The target is a helix-turn-helix domain containing protein from Streptomyces acidiscabies.

Target sequence: MTLDQVARQAGVGIGTLYRHFPSREALVEALYREEVEQLCASVDTLLAQLRPDLALRSWMDHFADYVEAKREMGDALRALIDTGVVTAATSRERLAGALRHLLAAGAADGTLRADLRAEDMVTAVVGMVSATAIAGGREQLGRLFDLMLDAARGRVGEHGT

Starting minibinder: DSPKEIEEFIKFLISLAEKIRKFIEKKERKSGKNSFAIKFAKKYVKIILEYAKKAAEELKKQQ

Backbone model:
């Protein structure tokens, strides 16, 4: 059922509904909803394809790609969109939820430590991305993500054979 | 608000979508077509153009 059909069925003029629909706030909310969906779907997609520890590492790259794209689009389009809301639409709670799911999967199959807190992981990943945007760049970020993955896997077993 | 304000908003959205498309093209040359950044940006373009289309339909009805 289209918005036009809903308005006609409710006896509301189409113009009245559309007067508020193309608002800046409605657009920002739609972009935020899509952003959150893509980040959450990325976790699910990766877990369907990879062991949880490898999914975590790939998700870190996806998150870095997302932040870089958002920054480049935001910087390029700042004069066209006064959209502090688009930047604010990224929610640490939603990121923690996605990581909590991923970390739980890794704990269940033994590929990740069981004592990790999703909130700490969010803070660490966000912090590393922010810090390397100022200095160090994407190459350094990759090395930091590798260190984070090593820590998330826990202690390295005995060097064997 | 006024038909002129709606028209200016539509032009603004179309210009925004075009700039994001240029970002996508640049990224595709550097990183390939399936990066998460490109997927993310393509969804932004889709949503922005959908809003521009709906705003244009509203403007047409008000003339």

Every structure and outcome here is a computed prediction, and none comes from an experiment.

What does F23->Y do in the binder's first helix?

Prediction: The change is predicted to be helpful, and this candidate becomes the running best. Tyrosine rests against the target's A69, E72 and M73, just as phenylalanine does. Its added hydroxyl may suit a patch that mixes nonpolar side chains with a glutamate, but no new hydrogen bond appears here, so the contacts leave the gain unexplained.

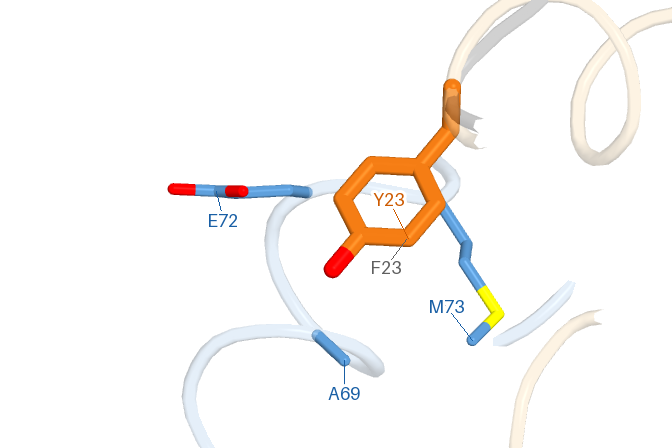
F23->Y beside the target's A69, E72 and M73, with the old binder overlaid on the new pose, the old side chain in gray, the new one in orange and target residues in blue. Throughout, dashed lines are the polar contacts of just the one model drawn; the discussion ignores those that don't recur across predictions.

How does K43->Q fare in the second helix?

Prediction: Computed binding goes up, and Q43 joins Y23 in the running best. The lysine forms a salt bridge with the target's E34 and touches Q38, while the neutral glutamine hydrogen-bonds to E34. Next door, the binder's Y44 gains packing and a hydrogen bond with the target's E35. Exposed salt bridges often contribute little, so the new hydrogen bonds may more than cover the loss.

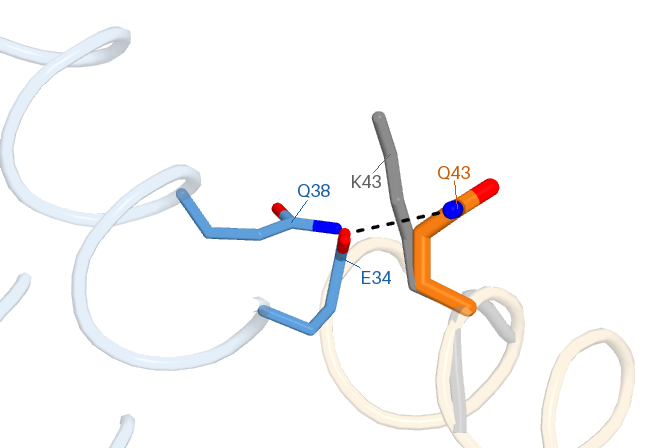
K43->Q with the target's E34 and Q38, the old binder overlaid on the new pose.

What happens with F40->N, one turn back along that helix?

Prediction: This candidate scores below the running best and is dropped. The phenylalanine reaches across the target's E35, Y66, A69, K70 and M73. Asparagine keeps only the contact with E35, and the binder shifts position. A small polar amide is probably a poor substitute for a ring that covers so much nonpolar surface, including the carbon stems of charged side chains.

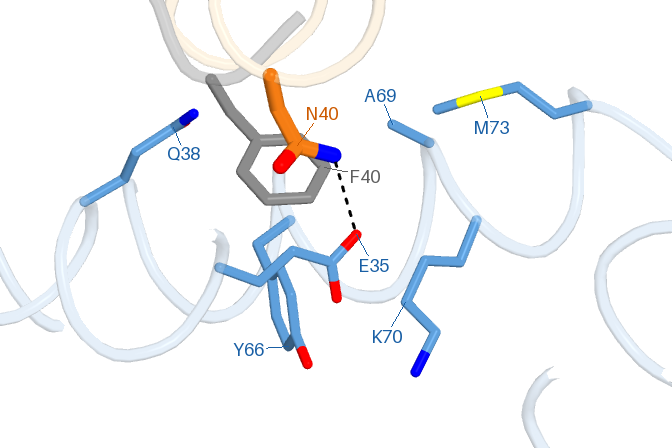
F40->N among the target's E35, Q38, Y66, A69, K70 and M73.

What about E5->L, near the binder's N-terminus?

Prediction: It is expected to reduce affinity, so E5 stays. The glutamate has no consistent partner on the target, whereas leucine settles against the target's L17, H20 and F21. The binder's Y23 even picks up a hydrogen bond to the target's E72. These additions do not explain the decline, though they show that more contact need not mean a better design.

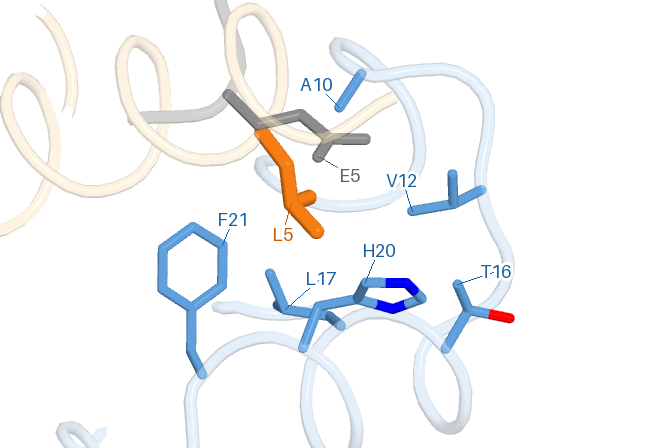
E5->L near the target's L17, H20 and F21.

Where does F9->V, in the first helix, leave the design?

Prediction: Computed binding goes down, and the change is discarded. F9 lies against the target's S23 and R24, but valine makes no lasting contact. The pose moves, and the binder's Y51 and E58 lose touch with the target's A26 and F21, respectively. A short side chain with no polar group seems to have no way of engaging this spot.

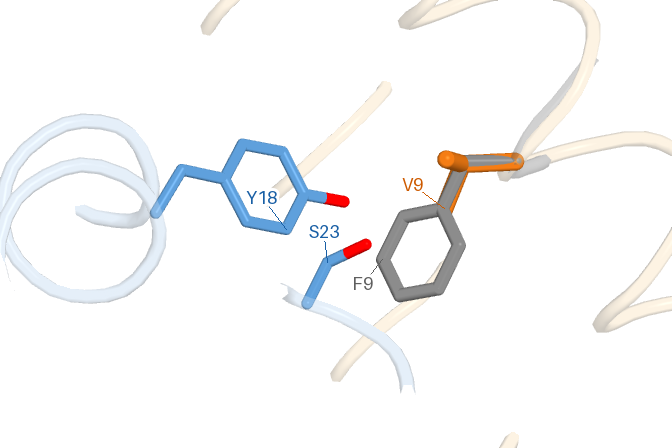
F9->V with the target's Y18 and S23, the old binder overlaid on the new pose.

What is the effect of Y51->F, farther down the second helix?

Prediction: The candidate scores above the running best and takes its place. Both rings sit on the target's P22, A26, L27 and A30, and the swap gives up tyrosine's hydrogen bond to the backbone of A26. The patch is nonpolar, so the hydroxyl may cost more to strip of water than its bond returns.

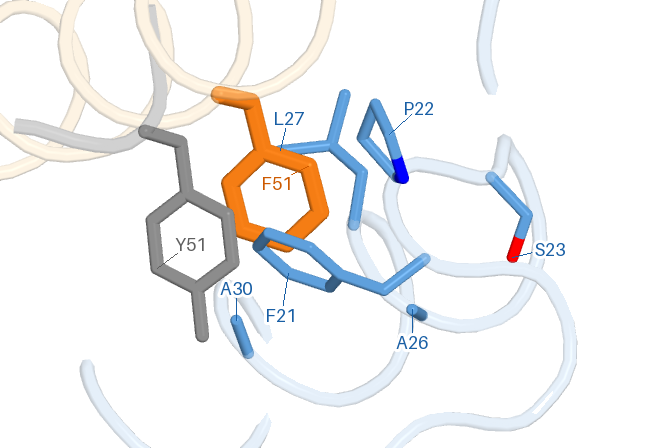
Y51->F against the target's P22, A26, L27 and A30.

How do A37->M/F51->L work together in the second helix?

Prediction: The pair is predicted to be very harmful, and neither change is kept. In the running best, A37 touches the target's D65 and F51 covers the patch from P22 to A30. The candidate cannot be placed on the target with confidence, so there are no new contacts to interpret. Methionine adds bulk at one site while leucine removes a ring at the other, and either or both could be responsible.

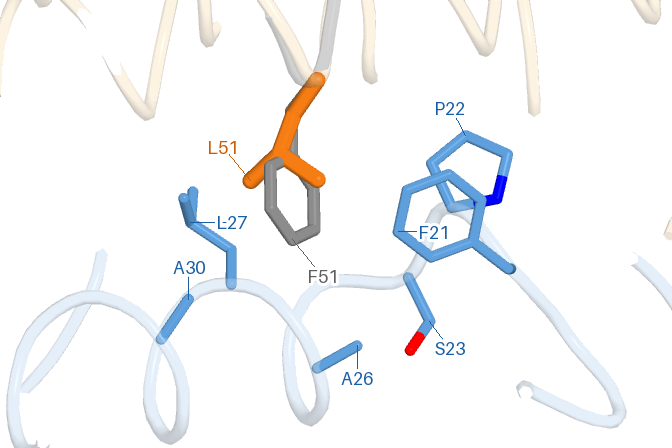
The F51->L change near the target's P22, A26, L27 and A30, with the candidate overlaid on the earlier design's pose.

And F51->I, made alone?

Prediction: Computed binding drops sharply, so F51 remains. Isoleucine still touches the target's P22 and L27 and adds F21, but it loses A26 and A30. Being hydrophobic is apparently not enough here. Isoleucine branches close to the backbone, and that shape may fit poorly where a flat ring can lie along the target's helix.

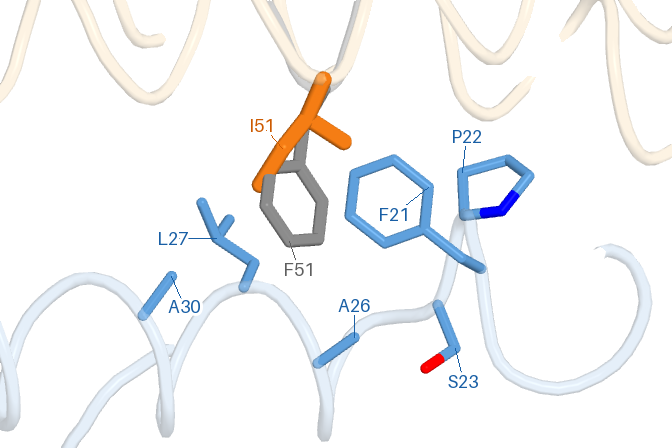
F51->I among the target's F21, P22, A26, L27 and A30.

What comes of Y44->M, in the middle of the second helix?

Prediction: It is expected to reduce affinity greatly and is not carried forward. Y44 nestles against the target's L31, E35 and L77 and hydrogen-bonds to E35. Methionine keeps the packing with L31 and E35 and reaches Y32 and M73, but loses L77 and the hydrogen bond. The binder also shifts, pulling its F9 away from the target's P22, S23 and R24. Tyrosine's rigid ring and polar tip may together hold the helix in register.

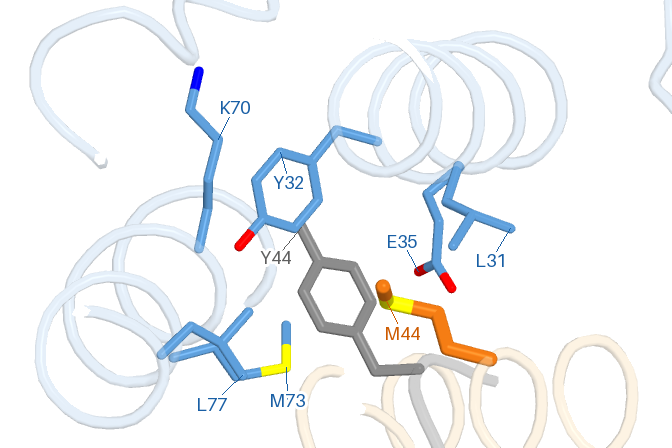
Y44->M with the target's L31, Y32, E35, M73 and L77.

What does I48->W do one turn farther along?

Prediction: This candidate falls far below the running best, and I48 stays. The isoleucine only grazes the target's L27, and with tryptophan no reliable binding pose emerges. The large indole may crowd the interface or disturb the packing between the binder's own helices. Light contact with the target does not guarantee spare room.

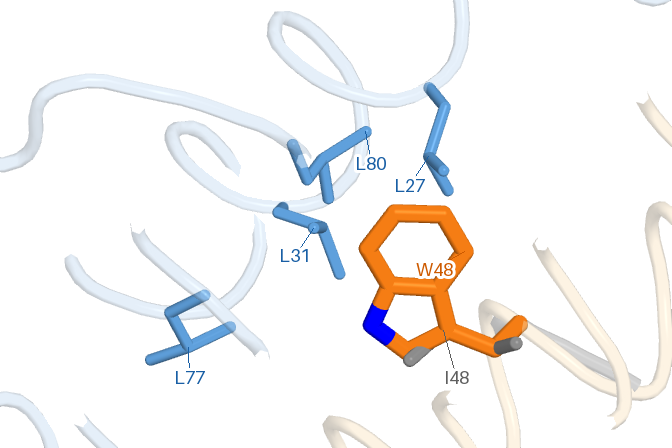
I48->W near the target's L27, L31, L77 and L80, with the candidate overlaid on the earlier design's pose.

How about E58->I, toward the binder's C-terminus?

Prediction: The change is predicted to be harmless but brings no gain, so it is left out. Glutamate brushes the target's F21 and P22, and isoleucine sits more fully against these nonpolar residues. Elsewhere, the binder's F40 gains the target's L39 but loses K70 and M73. A better match at the edge may be offset by looser packing at the center.

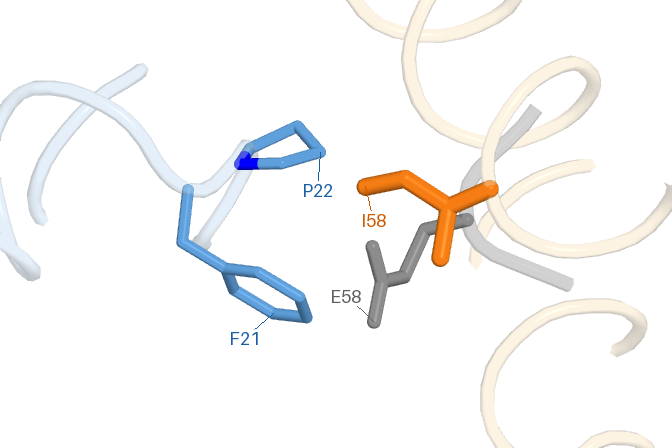
E58->I beside the target's F21 and P22.

What follows from E25->D, late in the first helix?

Prediction: Computed binding holds about level, and the running best keeps E25. Neither side chain makes regular contact with the target. Shortening it by one carbon preserves the negative charge, so the interface probably sees little difference.

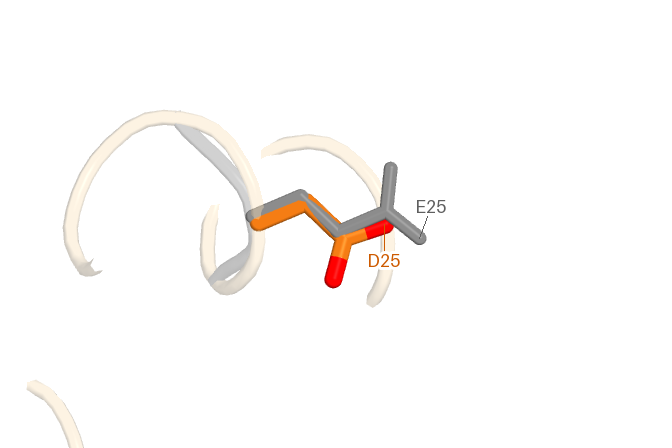
E25->D, with the old binder overlaid on the new pose and no target residue near enough to draw.

Back on the second helix, how does F51->N do?

Prediction: It is predicted to be harmful and is set aside. Asparagine holds on to the target's L27 but lets go of P22, A26 and A30. A short polar group likely leaves this nonpolar patch poorly covered. The penalty is milder than with isoleucine, a difference the contacts do not account for.

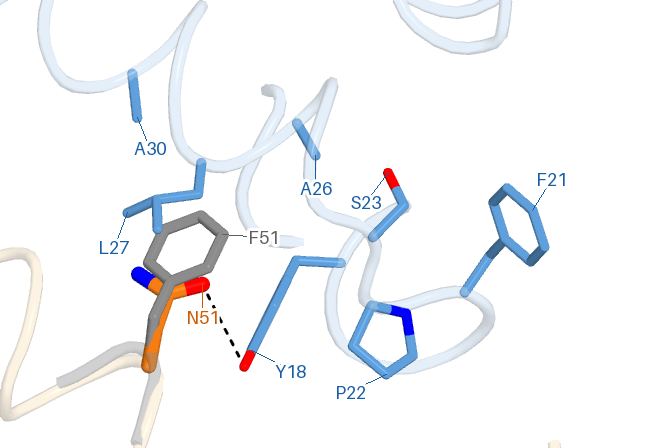
F51->N near the target's P22, A26, L27 and A30.

What does the same position make of F51->M?

Prediction: The candidate scores about even with the running best, which retains F51. Methionine preserves contact with the target's P22, A26 and L27, trading A30 for Y18. The binder's R21 also gains a hydrogen bond to the target's Q9. An aromatic ring is therefore not essential in these predictions: a long, flexible, nonpolar chain seems able to follow the surface in a way that isoleucine and asparagine cannot.

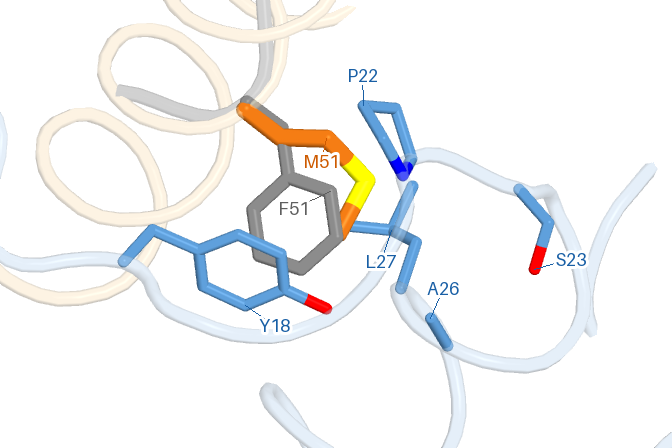
F51->M with the target's Y18, P22, A26 and L27, the old binder overlaid on the new pose.

What happens in the first helix with F9->N?

Prediction: It is expected to leave affinity roughly unchanged and is not adopted. F9 here leans on the target's P22, S23 and R24. Asparagine instead touches Y18 and hydrogen-bonds to the backbone of R19 and F21, also on the target. Those bonds may make up for the missing ring, an option that valine's side chain lacks.

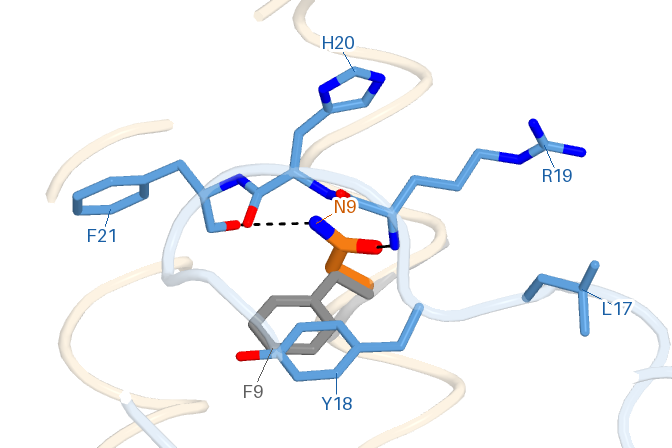
F9->N by the target's Y18, R19 and F21, the old binder overlaid on the new pose.

What about F9->W/Q43->G, with a change in each helix?

Prediction: Together they are expected to enhance affinity, and both enter the running best. Where phenylalanine touches the target's P22, S23 and R24, tryptophan packs against R24 and L27 and hydrogen-bonds to the backbone of P22. Glycine gives up glutamine's hydrogen bond to the target's E34 and only skims E34 and Q38, while the binder's I47 gains contact with the target's A30. The indole offers both a ring and a hydrogen-bond donor, and glycine might let the helix settle closer. Neither change is tested alone, so the credit cannot be divided.

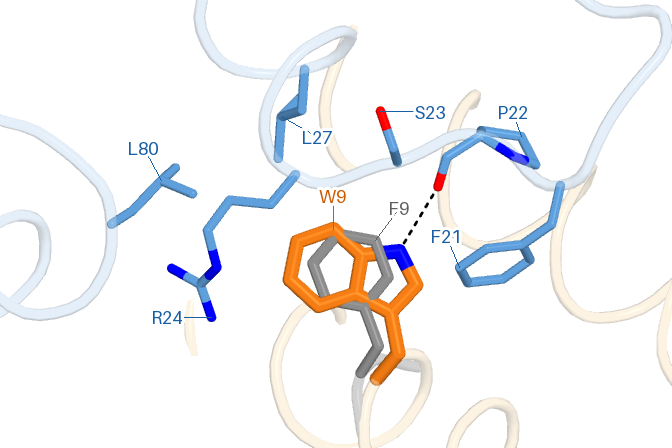
The F9->W change with the target's P22, S23, R24 and L27.

How does A37->K fare near the start of the second helix?

Prediction: Computed binding barely moves, and A37 stays. Alanine touches the target's D65, while lysine extends to E68 and A69 as well and forms salt bridges with E68 and E72. It also brings its positive charge close to the target's R138. That repulsion, along with competition from water, may cancel the benefit of pairing with the acidic residues.

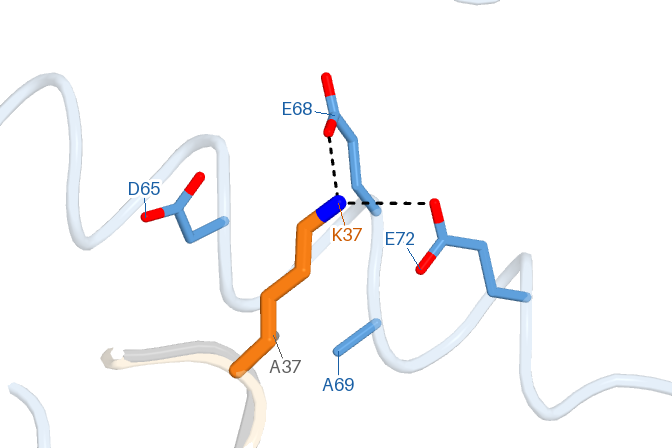
A37->K with the target's D65, E68, A69 and E72, the old binder overlaid on the new pose.

The best design overall carries F9->W/F23->Y/K43->G/Y51->F, with position 43 passing through glutamine on the way. It scores far above the starting binder, and its interface is predicted with confidence.

Final sequence: DSPKEIEEWIKFLISLAEKIRKYIEKKERKSGKNSFAIKFAKGYVKIILEFAKKAAEELKKQQ

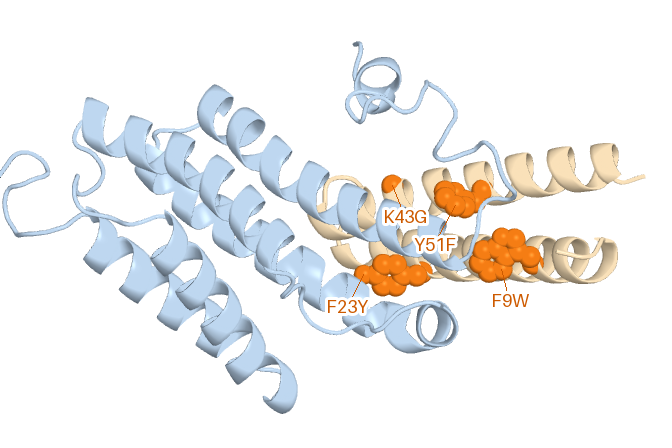
The whole final complex, with the target in pale blue, the binder in pale orange and the side chains that differ from the start as orange spheres.

For this target, the predictions favor a row of large side chains along the binder's second helix. F40 covers the target's E35 and Y66, and Y44 packs against L31 and L77 while hydrogen-bonding to E35. Position 51 does best with a nonpolar side chain that spreads over the target's P22, A26 and L27, either phenylalanine or methionine. The binder's F36 and I47 also sit in the interface, though neither is varied.

On the first helix, the predictions favor Y23 against the target's A69, E72 and M73. Position 9 appears to need a ring or a group that can hydrogen-bond to the target's backbone near P22, and tryptophan, tested only alongside G43, supplies both. Position 43 does not need a positive charge, despite facing the target's E34.

The changes to avoid in the binder are valine at 9, asparagine at 40, methionine at 44, tryptophan at 48, isoleucine or asparagine at 51, and the A37->M/F51->L pair. Extra nonpolar contact near the ends lowers computed binding at position 5 and leaves it level at 58, and new salt bridges from position 37 bring no predicted gain.